# Tuning a minibinder against D,D-heptose 1,7-bisphosphate phosphatase

The binder covered a patch of loops and helices on D,D-heptose 1,7-bisphosphate phosphatase from Desulfovibrionaceae, where a histidine and two tyrosines lay among charged side chains. All structures here were modeled, so every binding effect is a prediction rather than a measurement.

Target sequence: MKKYILLDRDGTIIVDKHYLSDPEGVEILPNAEDGLKLMQDAGFGLIVVTNQSGIGRGYYSEDDMNAVNSRMEEMLSKSGIKFDAIYHCPHAPEQNCNCRKPAPGMFDNAIKEFKMVPTDCYVIGDKICDIELGLARGASTILVRTGKGMKEEPQCEGKATYIADDLLRAAEFIINR

Starting binder, 74 residues: GKEEEEVIKEMEDLVKELEKNKGNNKKFKKVADKALKELVKLLHKYKHNKKMKKALEELWDEFEDIADEEGWEP

Folding the sequences together gives this model.
């Protein structure tokens, strides 16, 4: 049975630039490439789940987001890294949708599309909403201290399976578990 | 320069206004929406100016702290 890693984008894979809409602004975080490669080489599928409220707020378009995601994919493809899917929520927080993390809509769509066993999966991100997303379906959860993770860490103690300095340390935890 | 210093001061004043409106739900949300929109615009405009970027990132962090205390998510 194939296992999956669900990953936040901003602050976990790429530097969080606060409503990034320009593909030229994509910067891969230190150790993120190595962490992704390690997990993929171990046989995990890689899926991105990202809140993109800039769309709902009118700051940028779906096309702008797609260009950023494509640039990220292009940069990572040089190391043989491929994402099985990228899911996003376009809604502003006040829109009360079913897909904005920690609501499970993106995870549920991935479960259906890839026939996942959620309890065999990991959710990795830099915020409490990523941890709560994983908990909602019984996945293991890892907070990374990149992005907002250090600031969010107190809320995640007692909830996250593991707290890692970055994506490489998260990957090492997963591989050695 | 002088223009950049005025931009930073105006943004600082807006973040201070946000803090002053903690506990006033309707006014806080109005100021927060304005401050967020302006911060996003300025971060994009000055993305290649190291000095401005650093100052705006510090204001972003201050904005987020205030918003977190009020349960308002940027």
């Amino acid at each position: 049975m194939k296992k999956y890693i669900l990953l936040d984008r901003d602050g976990t894979i790429i530097v969080d630039k606060h409503y990034l809409s320009d593909p030229e602004g994509v910067e891969i975080l230190p150790n993120a490439e190595d962490g992704l490669k390690l997990m993929q080489d171990a046989g995990f599928g890689l899926i991105v789940v990202t809140n993109q409220s800039g769309i709902g707020r009118g700051y940028y378009s779906e096309d702008d987001m797609n260009a950023v995601n494509s640039r990220m994919e292009e940069m990572l493809s040089k190391s043989g890294i491929k994402f099985d899917a990228i899911y996003h929520c376009p809604h502003a927080p006040e829109q009360n949708c079913n897909c904005r993390k920690p609501a499970p809509g993106m995870f549920d769509n991935a479960i259906k599309e890839f026939k996942m066993v959620p309890t065999d999966c990991y959710v990795i991100g830099d915020k409490i909403c990523d941890i709560e997303l994983g908990l909602a379906r019984g996945a293991s959860t890892i907070l990374v201290r990149t992005g907002k993770g250090m600031k969010e860490e107190p809320q995640c103690e007692g909830k996250a399976t593991y707290i890692a300095d970055d994506l490489l340390r998260a990957a090492e935890f997963i591989i050695n578990r | 320069g002088k223009e950049e210093e005025e931009v930073i001061k105006e943004m600082e004043d807006l973040v201070k206004e946000l803090e002053k409106n903690k506990g006033n739900n309707k006014k806080f949300k109005k100021v927060a929406d304005k401050a967020l929109k302006e911060l996003v615009k300025l971060l994009h405009k000055y993305k290649h100016n190291k000095k401005m970027k650093k100052a705006l990132e510090e204001l972003w962090d201050e904005f987020e702290d205030i918003a977190d205390e009020e349960g308002w998510e940027p």

The binder met this surface with its second and third helices, the loop between them and its C-terminal tail. Each variant was made from, and compared with, the parent sequence, meaning the best design up to that point. Residues belong to the binder unless labeled as the target's.

## 1. L36H+D65E+E73D

Leu36 lay against target Tyr19, Arg57 and Tyr59, and Asp65 paired with target Lys151. Glu73 touched target Arg57 and Pro93 and formed a salt bridge with target Arg100. Should these changes be adopted, the target is predicted to be held about equally tightly, so the parent sequence stayed.

His36 hydrogen-bonded to target Tyr59 but left target Arg57, which Trp72 picked up. Asp73 preserved the tail's contacts, Glu65 lost its pairing, and His44 gained hydrogen bonds to the target backbone. Gains and losses may have canceled.

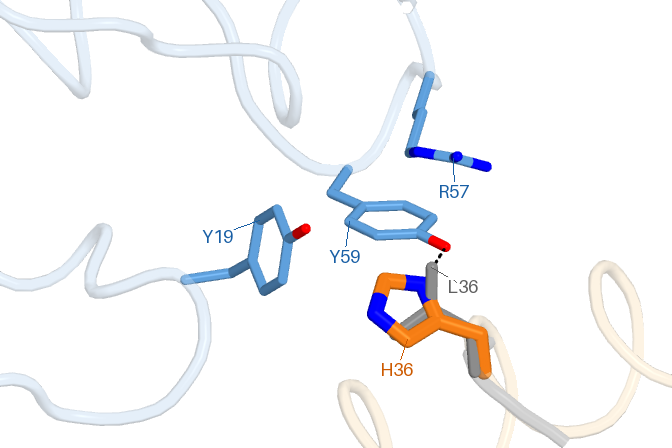
L36H beside target Tyr19, Arg57 and Tyr59, with the old side chain gray, the new one orange and target residues blue. Here and below, any dashes link polar atoms that lie close in one sampled model; the discussion ignores those that don't recur across predictions.

## 2. K37I+W60L+D65T+P74E

Lys37 rested on target Tyr59, while Trp60 covered target His18 and Tyr19 and hydrogen-bonded to the histidine. Asp65 paired with target Lys151, and Pro74 made a backbone hydrogen bond to target Tyr19. Note: this combination was expected to weaken the complex.

The binder shifted. Ile37 and Glu74 found new contacts, but Leu60 reached only target His18, Thr65 lost the salt bridge, and Glu74 approached the likewise negative target Asp16. Reduced aromatic packing and charge repulsion may both have contributed.

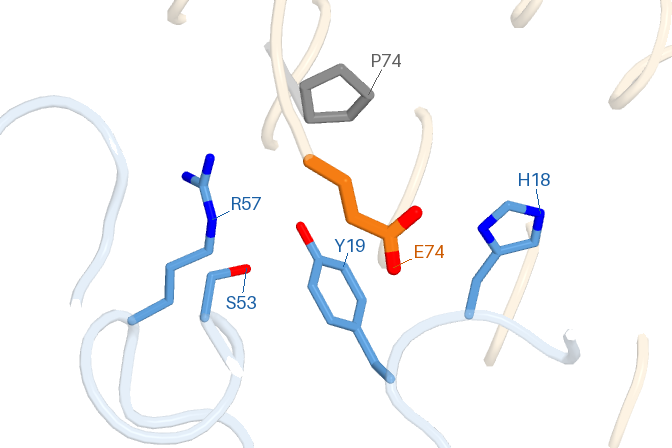
P74E with target His18, Tyr19, Ser53 and Arg57.

## 3. K37I+H44N+W60I

Lys37 contacted target Tyr59, His44 grazed target Asp22, and Trp60 spanned target His18 and Tyr19. Honestly, the modeled mutant looked like a long step backward.

No reliable binding arrangement emerged. Isoleucine probably could not replace the broad face of tryptophan, although the other changes may have shared the cost.

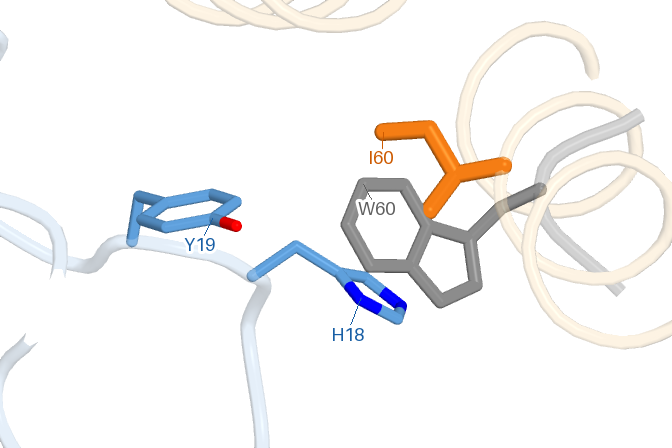
W60I next to target His18 and Tyr19.

## 4. L36F+L43I+E73R

Leu36 sat among target Tyr19, Arg57 and Tyr59, Leu43 touched target His18, and Glu73 paired with target Arg100. Should this set be adopted, the predicted hold on the target would be far weaker.

The binder could not be placed with confidence. One plausible cause was the charge reversal at position 73, which would put an arginine near two target arginines.

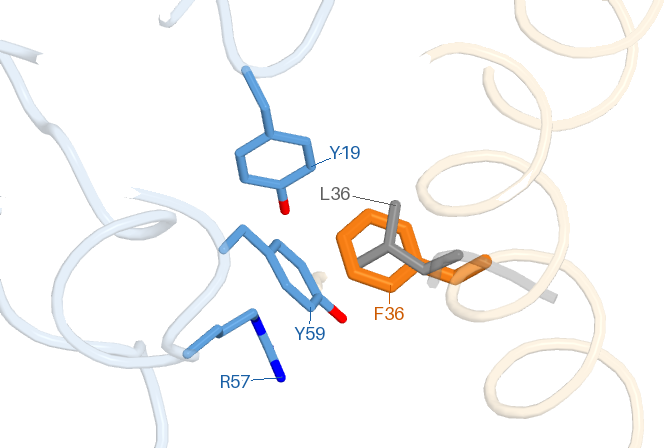
L36F among target Tyr19, Arg57 and Tyr59.

## 5. L36W+E57S+W60Q

Leu36 contacted both target tyrosines and target Arg57, while the binder's Glu57 and Trp60 each hydrogen-bonded to target His18. Note: these changes were expected to weaken the complex greatly.

The model was too uncertain to show new contacts. Target His18 may have lost its partners while the bulky Trp36 crowded the tyrosines.

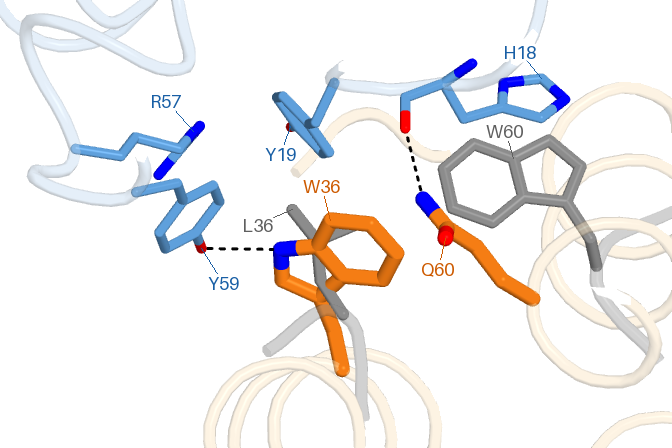
L36W+W60Q with target His18, Tyr19, Arg57 and Tyr59.

## 6. L36R+K37P+E57M

Leu36 and Lys37, neighbors in helix 2, both leaned on target Tyr59, and the binder's Glu57 bonded to target His18. The computed mutant looked, frankly, like a major setback.

It had no dependable position on the target. Proline lacks the amide hydrogen that a helix needs and may have distorted helix 2, while Arg36 could have repelled target Arg57.

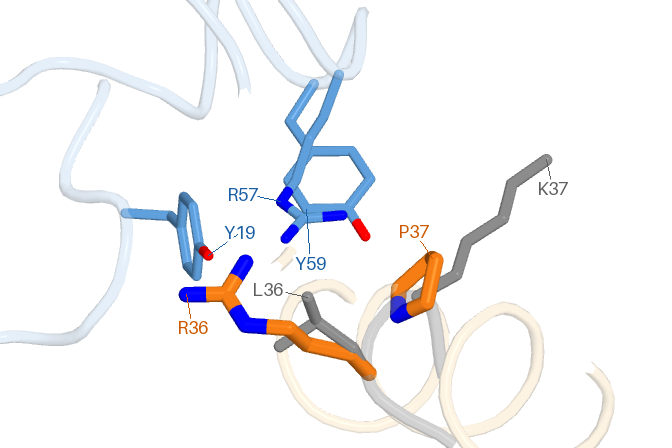
L36R+K37P, laid onto the parent's pose, with target Tyr19, Arg57 and Tyr59.

## 7. L43R+D65N+P74V

Leu43 lay on target His18, Asp65 paired with target Lys151, and the Pro74 backbone bonded to target Tyr19. With these changes adopted, the target was predicted to be held much more weakly.

How the chains met was unresolved. Arginine is costly to shield from water and may have suited the packing site at position 43 poorly, and Asn65 could not form a salt bridge.

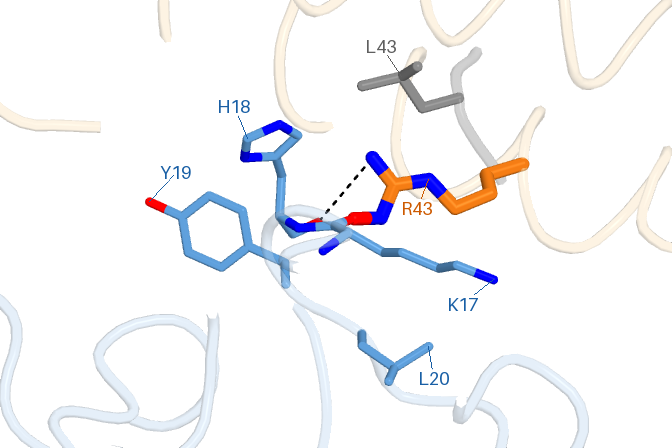
L43R near target Lys17, His18, Tyr19 and Leu20.

## 8. L36I+E57R+D61Y+D68E

Leu36 touched the target's tyrosine pair and Arg57. In helix 3, Glu57 bonded to target His18, Asp68 paired with target Lys151, and Asp61 had no lasting partner. Note: a much weaker complex was expected.

No trustworthy interface was available to explain this. Replacing two acids, one with arginine, may have made helix 3 a poorer match for the target's lysines.

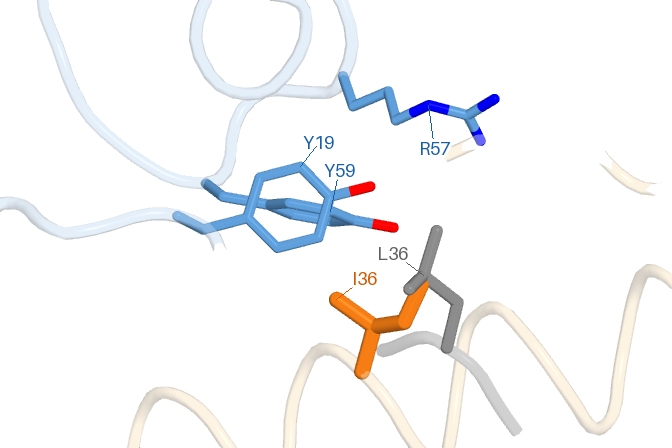
L36I beside target Tyr19, Arg57 and Tyr59.

## 9. V40T+E57Q+E64M

Val40 nestled against target Tyr19 and Tyr59, Glu57 bonded to target His18, and Glu64 formed a salt bridge with target Lys148. Honestly, this mutant looked far worse in the prediction.

Its placement was uncertain. Threonine resembles valine in shape but would bring a hydroxyl into a nonpolar contact, and methionine would remove a charge pair. Either could have mattered.

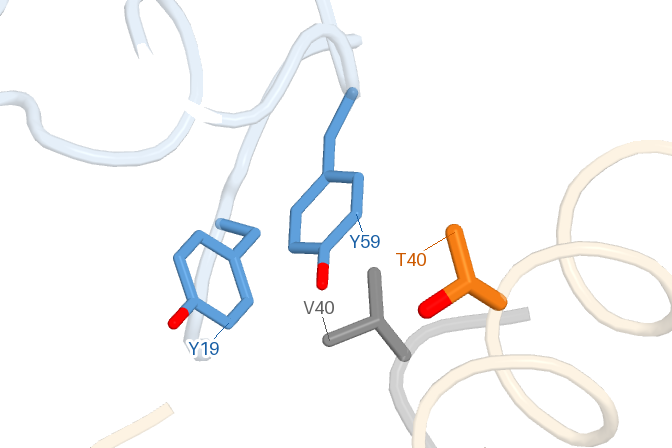
V40T against target Tyr19 and Tyr59.

## 10. K37L+V40M+H44Y+E73S

Lys37 and Val40 shared target Tyr59, His44 brushed target Asp22, and Glu73 reached target Arg57, Pro93 and Arg100. Should these changes be made, the modeled grip on the target would loosen sharply.

The binder found no convincing fit. Methionine may have been too long for valine's space, or serine too short to replace glutamate.

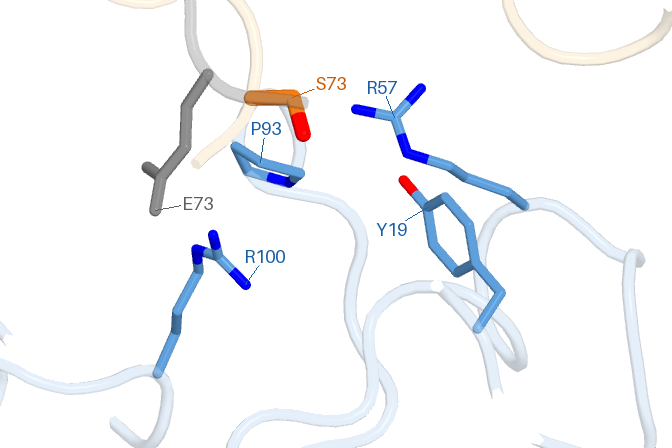
E73S with target Tyr19, Arg57, Pro93 and Arg100.

## 11. D33M+L43R+W72E+E73Q

Asp33 formed a salt bridge with target Arg57, which Trp72 only skimmed. Leu43 touched target His18, and Glu73 paired with target Arg100. Note: this set was expected to weaken the complex severely.

New contacts could not be read reliably. Losing the acid at position 33 was one plausible cause, and arginine at position 43, shared with variant 7, was another.

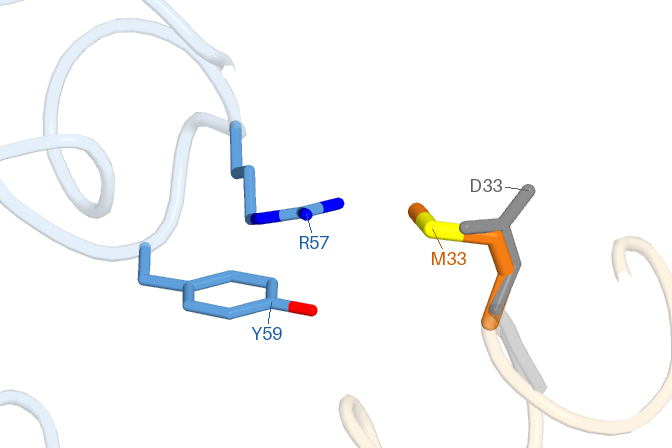
D33M, superimposed on the parent's pose, beside target Arg57 and Tyr59.

## 12. K29R+W60Y+E73Q+P74L

Lys29 had no stable target contact, and Trp60 covered target His18 and Tyr19. In the tail, Glu73 paired with target Arg100 and the Pro74 backbone bonded to target Tyr19. Honestly, the modeled mutant looked like an improvement, and it became the parent sequence.

Tyr60 kept a ring against target His18, and Arg29 just reached target Glu94. Gln73 and the Leu74 backbone both hydrogen-bonded to target Arg100, while Trp72 settled on target Arg57. Removing proline may have freed the tail to fit better, though no change was tested alone.

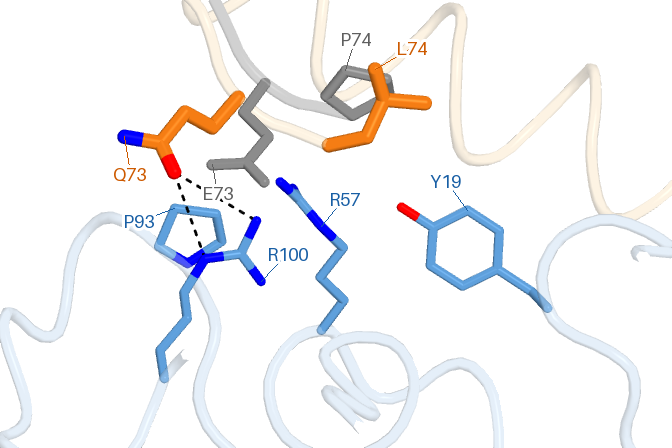
E73Q+P74L with target Tyr19, Arg57, Pro93 and Arg100.

## 13. R29K+V40L+H44N

Arg29 and His44 lightly touched target Glu94 and Asp22, respectively, and Val40 sat against both target tyrosines. Were these changes adopted, the target would be held far more weakly, according to the prediction.

Lys29 and Asn44 made no lasting contacts. Leu40 additionally reached target His18, but Leu36 left target Arg57 and Lys37 lost a backbone hydrogen bond to target Tyr59. The larger residue at position 40 may have pried helix 2 out of its seat.

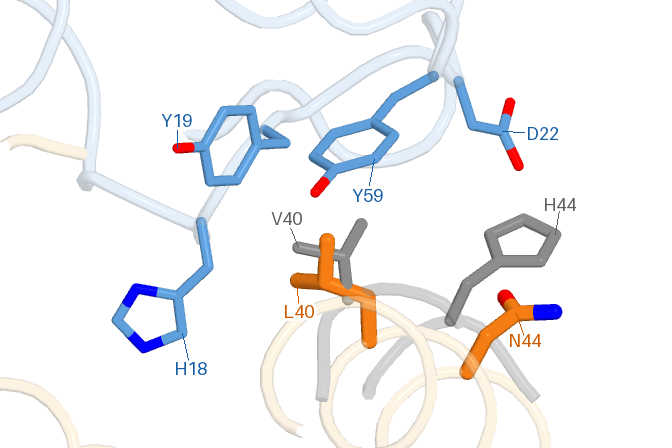
V40L+H44N near target His18, Tyr19, Asp22 and Tyr59.

## 14. N21A+L43M+H44Y

Asn21, in helix 1, had no persistent target partner. Leu43 rested on target His18, and His44 grazed target Asp22. Note: these changes were expected to strengthen the complex, and all were carried into the new parent sequence.

Met43 still lay on target His18, Tyr44 brushed target Ser21 and Asp22, and Ala21 stayed out of the interface. These contacts did not explain the gain. Methionine's flexibility or alanine's preference for helices may have helped.

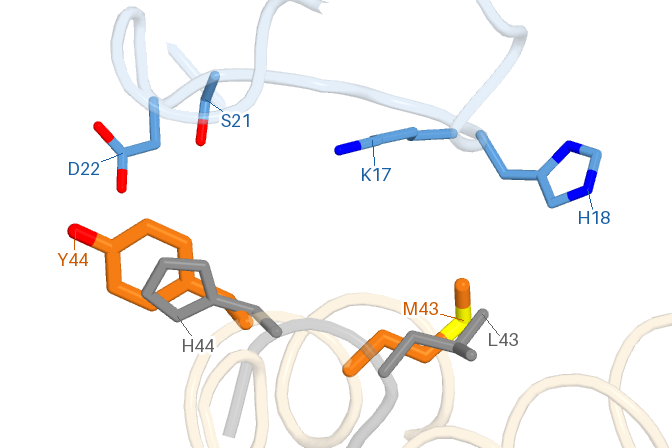
L43M+H44Y with target Lys17, His18, Ser21 and Asp22.

## 15. L36M+D68F+Q73L

Leu36 met target Tyr19, Arg57 and Tyr59, Asp68 paired with target Lys151, and Gln73 touched target Arg57 and Pro93. In the model, this mutant honestly looked like a large step backward.

Leu73 kept the tail's contacts, but Phe68 found no partner. Met36 and the unchanged Asp33 both lost their interactions with target Arg57. The broken salt bridges of positions 33 and 68 probably contributed.

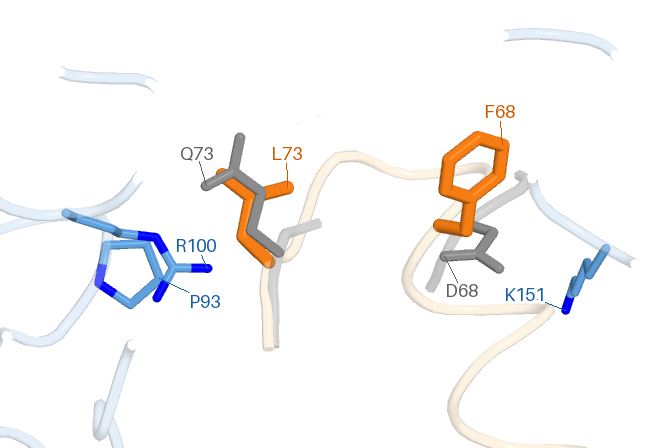
Q73L+D68F with target Pro93, Arg100 and Lys151.

## 16. D33Q+L36A+K37F

Asp33 paired with target Arg57 close to target Glu94, Leu36 lay against that arginine and both target tyrosines, and Lys37 held target Tyr59. Should this trio be adopted, a far weaker hold on the target would be expected.

No well-defined complex resulted. Removing both the charge at position 33 and most of the side chain at position 36 probably left helix 2 poorly anchored.

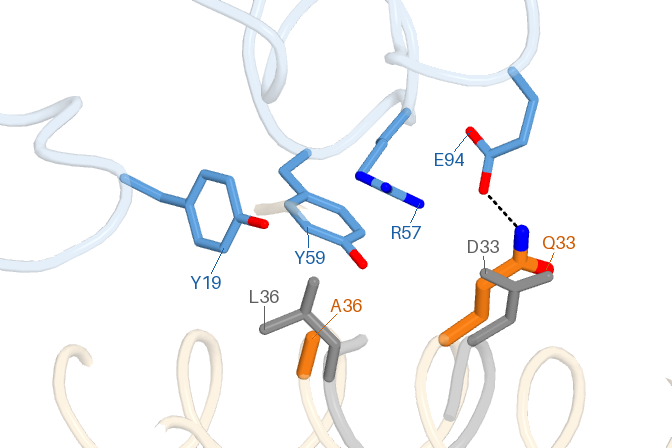
D33Q+L36A beside target Tyr19, Arg57, Tyr59 and Glu94.

## 17. L36F+Y60R+Q73H

Leu36 contacted target Tyr19, Arg57 and Tyr59. In this parent, Tyr60 covered target His18 and Tyr19, and Gln73 lay on target Pro93. Note: the combination was expected to weaken the complex substantially.

The binder moved, with Arg60 leaving target Tyr19 for target Lys17 and His73 losing target Pro93. Phe36 missed target Arg57, and the Asp33 salt bridge broke. New contacts, including a pairing of Arg29 with target Glu94, apparently could not compensate.

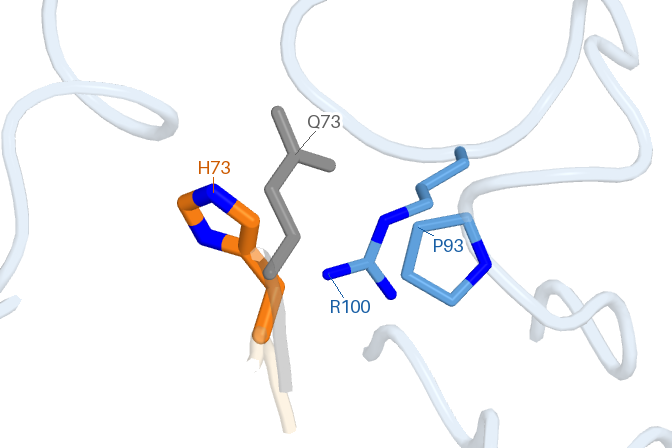
Q73H next to target Pro93 and Arg100.

## 18. D33E+L36S+D65N

Asp33 and Asp65 paired with target Arg57 and Lys151, respectively, while Leu36 lay against target Tyr19, Arg57 and Tyr59. Honestly, the prediction made this mutant look much worse.

Glu33 lost the salt bridge yet stayed near the negative target Glu94. Ser36 hydrogen-bonded to target Tyr59, and Asn65 to target Lys151. These bonds seemed a poor exchange for nonpolar packing and charge pairs.

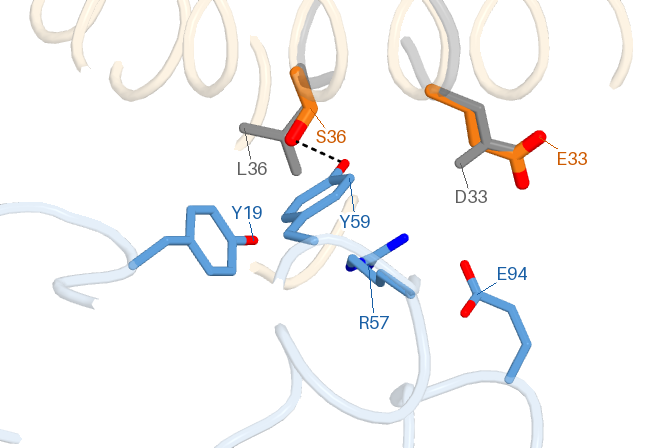
L36S+D33E with target Tyr19, Arg57, Tyr59 and Glu94.

## The resulting design

Variant 14 was the best overall. It carried N21A+K29R+L43M+H44Y+W60Y+E73Q+P74L, had a confidently modeled interface, and was predicted to bind far better than the starting design.

Final sequence: GKEEEEVIKEMEDLVKELEKAKGNNKKFRKVADKALKELVKLMYKYKHNKKMKKALEELYDEFEDIADEEGWQL

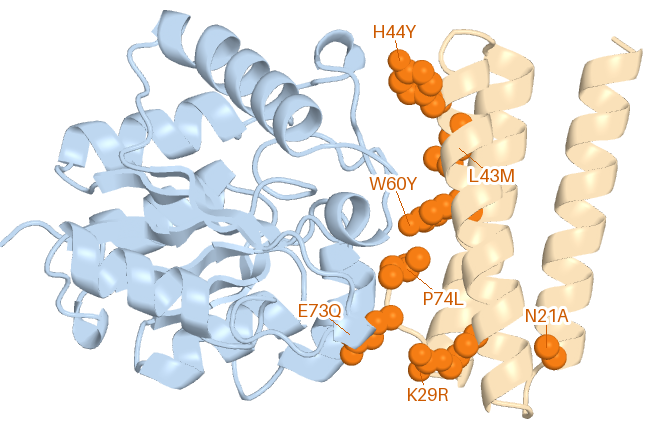
The whole final complex, with the target pale blue, the binder pale orange and side chains that differ from the start as orange spheres.

## What the predictions favored

Because changes always came in groups, these preferences are inferences. On helix 2, the predictions favored the nonpolar Leu36 and Val40 against target Tyr19 and Tyr59, supported by Lys37, with the short acid Asp33 facing target Arg57. Of the replacements at position 36, only histidine appeared in a variant that held level. Target His18 was best served by an aromatic residue at position 60 and methionine or leucine at position 43.

Around this core, the favored design matched charges: Lys47 to target Asp22, Glu64 to target Lys148, and Asp65 and Asp68 to target Lys151, although the Asp65 pairing seemed dispensable. Its tail laid Trp72 on target Arg57 and Gln73 on target Pro93, with the Leu74 backbone bonded to target Arg100.

The predictions argued against larger or polar residues at position 40, very small or bulky ones at position 36, arginine at position 43 or 73, and proline within helix 2. They also disfavored giving up the ring at position 60 or the binder's Asp33, Glu57 and Asp68.